# Designing a minibinder against [Ribosomal protein uS5]-alanine N-acetyltransferase

Target sequence: MFGYRIREPECYFITERLIIRLACETDANRLVNYYCRNENFLKPWEPIRDSSYYQLSAWSKRLHIMAEMHRRKSAFHFLLLDKCETEVIGVINFSNVIRGAFQACYLGYSMCEIWQGKGLMYEALIPTIHFMQYQQQMHRIMANYMPHNHRSGNLLKRIGFKPEGYAKAYLQINGEWRDHILMSLITKSNQE

Starting binder sequence: MKEYYTFEEALEVFLKKGFILQVSKDKNGKERLGVFYKKSKDAELILIIDEEEIQKIAKEVESQ

Nothing here was measured: the structures were predicted, and the effect of each replacement was inferred from those predictions.

## Round 1: L15M, Q22I, G29K, L45M

These replacements spanned the binder's first helix, two strands and a loop. The starting design, the first reference, had no reliable pose from which to read contacts. The variant's predicted affinity was lower. It also lacked a reliable pose, leaving the decline unexplained.

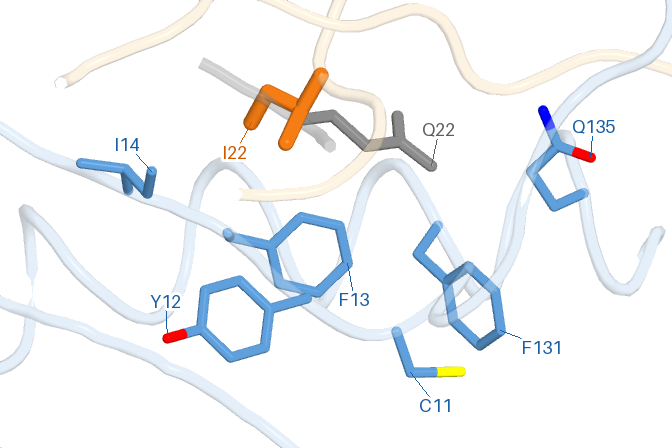
Binder Q22I with target C11, F13 and Q135, showing the old side chain in gray, the new in orange and target residues in blue. Dashes in these pictures mark polar contacts in a single prediction; a bond that most other predictions lack is treated as absent in the text.

## Round 2: I20D, L21V

Both residues lay in the binder's first strand, without established contacts. The modelled interaction suffered. No dependable pose emerged, so a penalty for exchanging hydrophobic isoleucine for charged aspartate remained a conjecture.

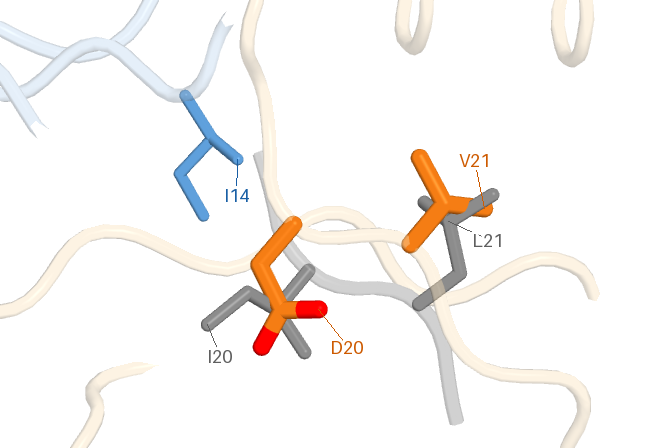
Binder I20D and L21V with target I14, the old binder laid onto the new pose.

## Round 3: I20M, Q22A, A43I, L45M

Two first-strand and two loop residues were replaced, again with no known partners. There was reason to expect weaker binding. The placement stayed uncertain, and the starting design remained the reference.

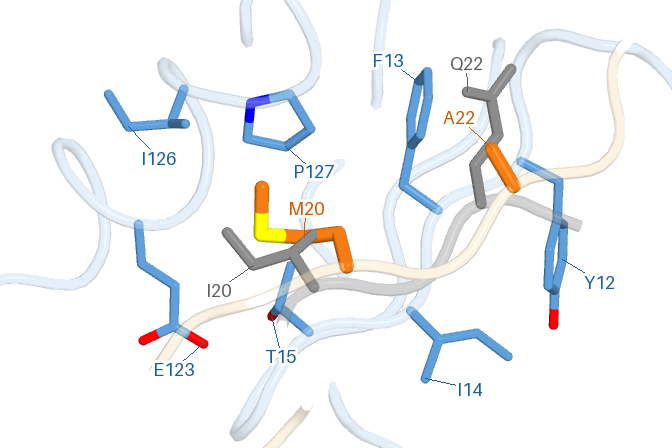
Binder I20M and Q22A with target F13, T15, I126 and P127.

## Round 4: F19L, L21I, S24L, A43D

Binder F19 and A43 sat in loops, L21 and S24 in the first strand, none with defined contacts. Together the replacements greatly strengthened predicted binding, and the variant became the reference.

A credible pose appeared, with binder I21 hydrogen-bonded backbone to backbone with target I14. Binder L19 grazed target I14, binder L24 grazed target Q135, and binder D43 had no persistent partner. Isoleucine favors extended backbones and may have helped the strands pair, but its contribution was not isolated.

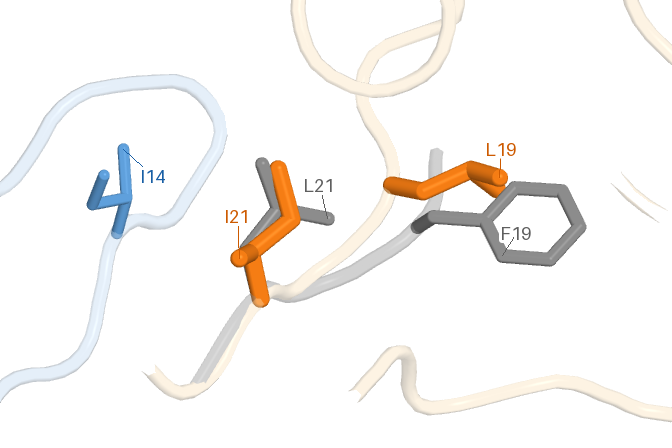
Binder L21I and F19L with target I14.

## Round 5: L15I, I46P

Binder L15, in the first helix, rested against target I14, while binder I46, in the third strand, brushed target H130. Predicted affinity fell below the reference's.

Binder I15 reached target I14, T15 and E16, and binder P46 brushed target Q135. The wider contact may have been offset by strain, since proline lacks a backbone NH and fits strands poorly.

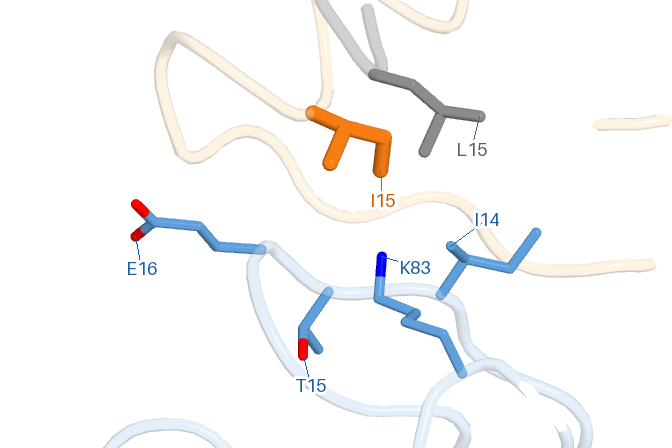
Binder L15I with target I14, T15 and E16.

## Round 6: F36L, L45A

From the second strand, binder F36 packed against target F13, P127 and H130. Binder loop residue L45 lightly touched target I126 and H130. The computed interaction suffered badly.

Binder L36 retained only target H130, which binder A45 merely grazed. Both side chains had shrunk, probably leaving this largely hydrophobic patch poorly covered.

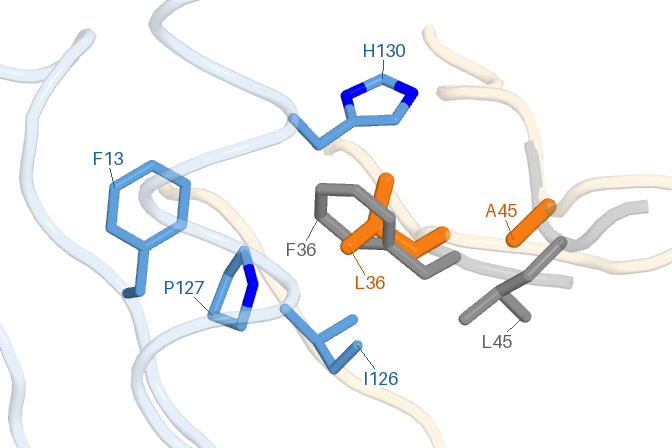
Binder F36L and L45A with target F13, I126, P127 and H130.

## Round 7: V23N, L45D

Binder V23, in the first strand, packed against target Y12 and hydrogen-bonded with it through both backbones. Binder L45 skimmed target I126 and H130. Binding was expected to be much weaker.

The pose became unreliable. Asparagine suits strands less than valine does, and aspartate is costly to bury, so either could have been responsible.

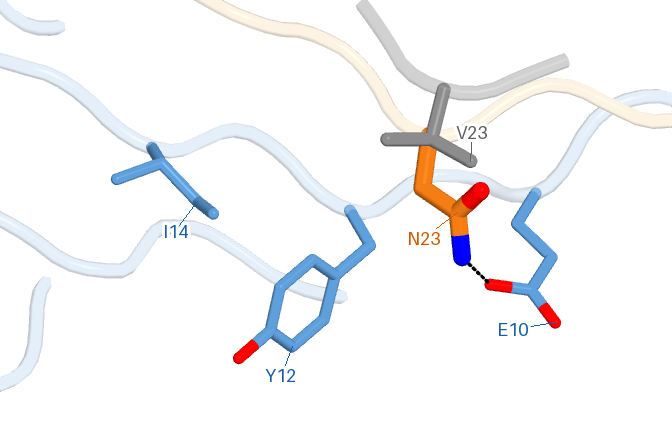
Binder V23N with target E10, Y12 and I14.

## Round 8: L11V, L24S

Binder L11, in the first helix, grazed target I14, and binder L24 grazed target Q135. The pair strengthened predicted binding and gave a new reference.

Binder V11 had no steady contact, but the restored S24 packed against target C11, and binder L45 gained a backbone hydrogen bond to target H130. Smaller side chains perhaps let the binder settle closer. Evidently, leucine at binder position 24 was not needed to hold the pose.

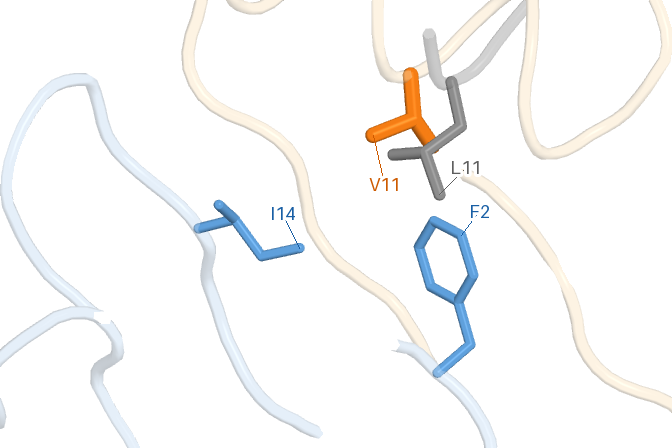
Binder L11V with target F2 and I14.

## Round 9: Q22N, L47S

In the first strand, binder Q22 packed against target C11 and F13 and hydrogen-bonded to target Q135. In the third, binder L47 brushed target H130 and Q135. The variant's predicted affinity was far lower.

No trustworthy pose remained. Asparagine keeps the amide but is one carbon shorter and may have fallen short of target Q135, while serine may have weakened the binder's own packing.

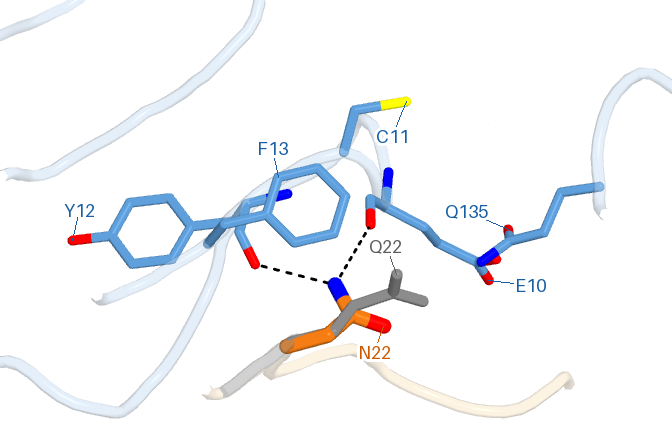
Binder Q22N with target C11, F13 and Q135.

## Round 10: F7H, A58V

Binder F7 and A58, in the first and second helices, had no steady target contacts. The modelled interaction benefited, and this variant became the reference.

Neither new residue made steady contact either, so contacts did not explain the gain. An indirect effect through the binder's fold was possible.

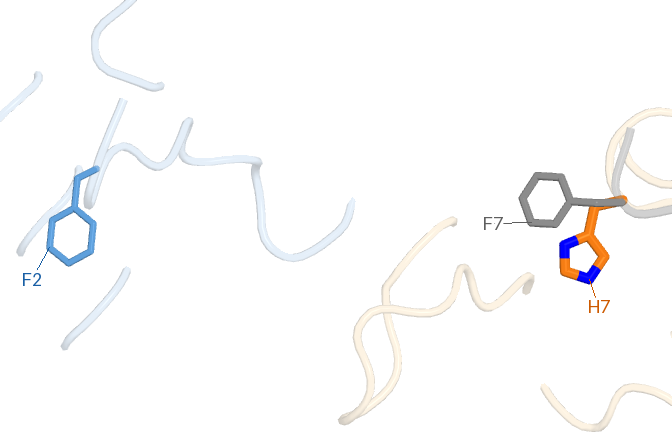
Binder F7H with target F2.

## Round 11: V11K, S24Q, L45Y, I48V

In this reference, binder V11 grazed target I14, and binder S24 packed against target C11. Binder L45 met target H130 through packing and a backbone hydrogen bond, while third-strand I48 had no partner. There was reason to expect weaker binding.

Binder K11 and V48 lacked steady contacts, and binder Q24 only skimmed target E10, C11 and Q135. Binder Y45 kept its hydrogen bond but packed against target I126 instead. New packing of binder I21 on target I14 and binder I46 on target E192 apparently did not compensate for the looser fit at target C11 and H130.

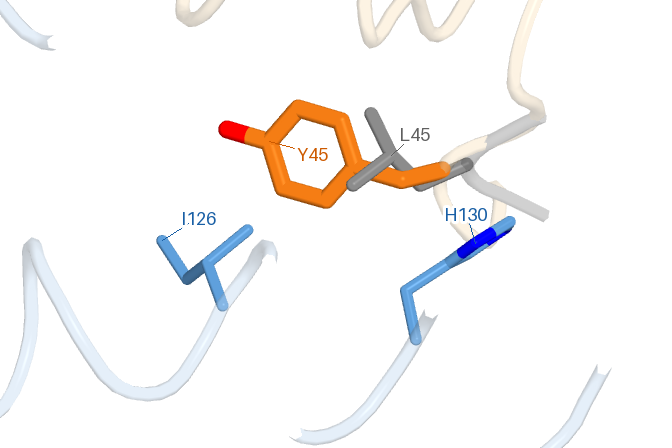
Binder L45Y with target I126 and H130.

## Round 12: I21L, Q22M

Binder I21 paired with target I14's backbone, and binder Q22 engaged target C11, F13 and Q135. The replacements weakened predicted binding.

Binder L21 preserved the pairing, but binder M22 retained only target F13, and binder L45 stopped packing against target H130. Methionine offers similar length without an amide, which probably cost the bond to target Q135.

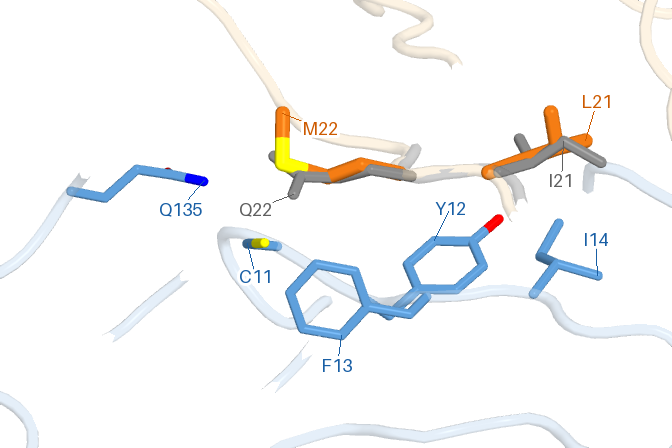
Binder Q22M and I21L with target C11, F13, I14 and Q135.

## Round 13: V11L, I20V, Q22E, E44Q

Binder V11 grazed target I14, and binder I20 packed against target T15, I126 and P127. Binder Q22 contacted target C11, F13 and Q135, while binder loop residue E44 formed a salt bridge with target K188. Predicted affinity dropped far below the reference's.

Binder L11 packed against target I14, but the shorter V20 lost target I126. Binder E22 kept target F13 and the bond to target Q135, yet lost target C11. Neutral binder Q44 traded the salt bridge for a hydrogen bond to target Y134. Lost packing and lost charge pairing could both have contributed.

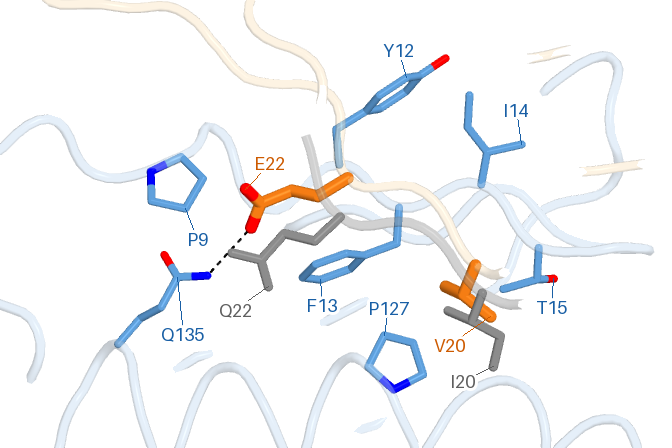
Binder Q22E and I20V with target F13, T15, P127 and Q135.

## Round 14: Q22L, I46Y

Binder Q22 bridged target C11, F13 and Q135, whereas binder I46 only brushed target H130. The computed interaction suffered greatly.

Binder L22 held only target F13, binder Y46 still just brushed target H130, and binder L45 lost its packing there. Leucine's side chain cannot hydrogen-bond, and tyrosine's bulk apparently offered nothing in return.

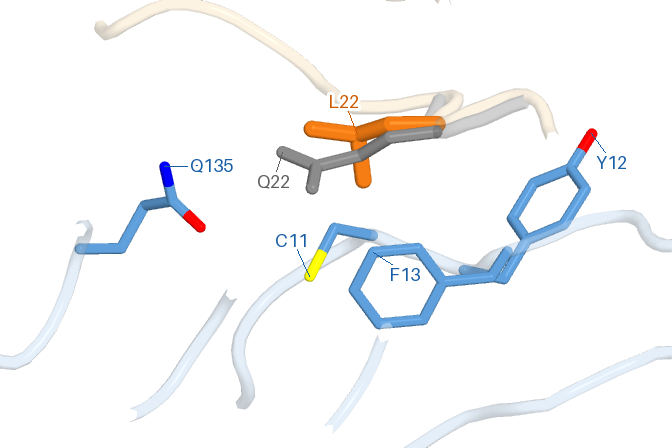
Binder Q22L with target C11, F13 and Q135.

## Round 15: I21F, I46Y

Binder I21 was backbone-bonded to target I14, and binder I46 lightly touched target H130. Much weaker binding was expected.

Binder F21 kept the bond and added packing against target I14, while binder Y46 met target Q191. However, binder L15 lost its packing on target I14, as did binder L45 on target H130. The rings may have displaced useful neighbors.

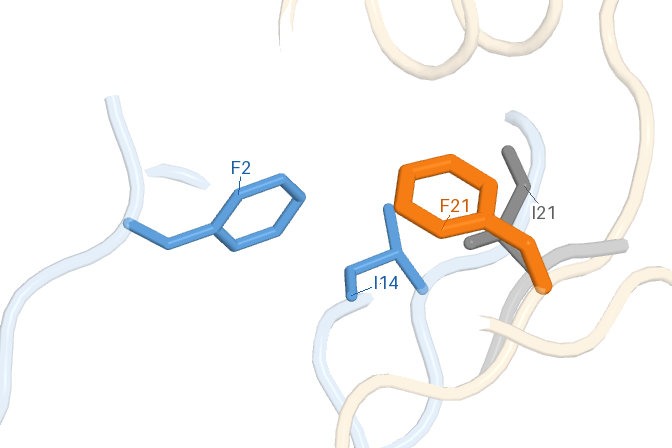
Binder I21F with target F2 and I14.

## Round 16: L45H, I46Q

Binder L45 packed against target H130 and bonded to it through its backbone, with binder I46 at the margin of that contact. These replacements weakened predicted binding.

Binder H45 kept the bond but, like tyrosine earlier, shifted its packing to target I126. Binder Q46 grazed target H130, and binder E44 gained a hydrogen bond to target Y134. Leucine seemed to fit target H130 better than either ring.

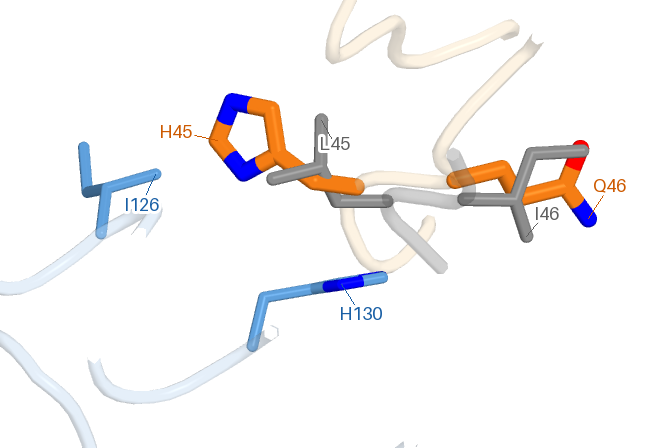
Binder L45H and I46Q with target I126 and H130.

## Round 17: I21V, Q22V

Binder I21 paired with target I14, beside binder Q22's contacts with target C11, F13 and Q135. The variant's predicted affinity was far lower.

Binder V21 kept the pairing and packed against target I14. Binder V22 retained only target F13, and binder L45's packing on target H130 disappeared. The same losses had accompanied methionine and leucine at position 22, pointing to the missing glutamine, although it was never replaced alone.

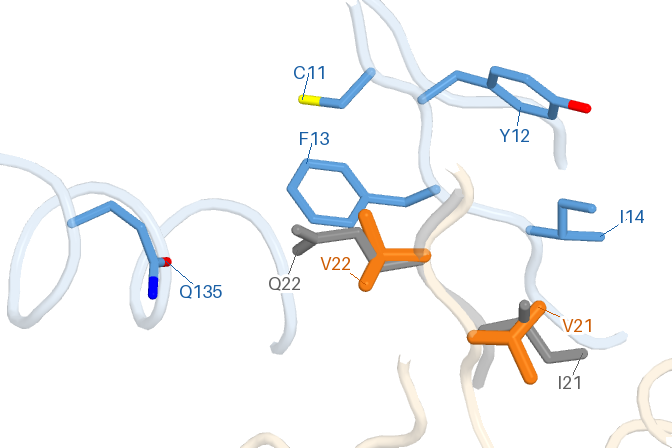
Binder Q22V and I21V with target C11, F13, I14 and Q135.

## The overall best design

The round 10 variant was best, with predicted binding far stronger than the start's and a confidently modelled interface. It carried F7H, L11V, F19L, L21I, A43D and A58V.

Final binder sequence: MKEYYTHEEAVEVFLKKGLIIQVSKDKNGKERLGVFYKKSKDDELILIIDEEEIQKIVKEVESQ

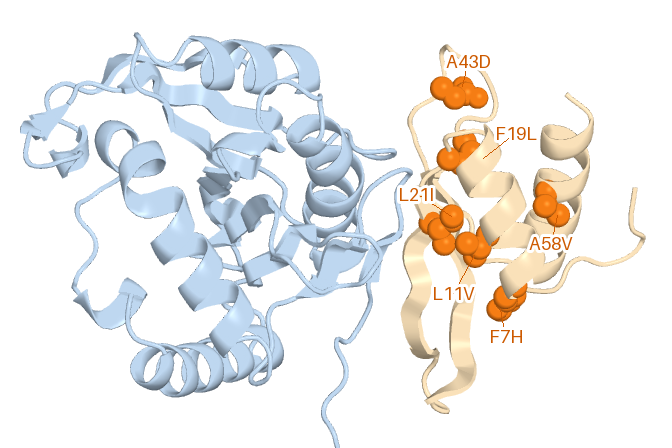
The whole final complex, with the target pale blue, the binder pale orange and side chains differing from the start as orange spheres.

## What the predictions favor

The predictions favored a binder strand paired with target Y12 and I14, using strand-forming V23 and I21. Between them, binder Q22 supplied both packing against target C11 and F13 and a hydrogen bond to target Q135. Small binder S24 fitted beside target C11.

Hydrophobic side chains covered the adjoining surface: binder L15 on target I14 and T15, binder I20 on target T15, I126 and P127, and aromatic binder F36 on target F13, P127 and H130. In the loop, the predictions favored binder L45 against target H130 and acidic binder E44 opposite target K188.

Because replacements always came in groups, the cautions are inferences. In the binder, the predictions argued against replacing Q22, shrinking I20 or F36, neutralizing E44, making position 23 polar, adding rings at 21, 45 or 46, and shrinking or charging L45. Extra contacts generally failed to help when existing ones were lost.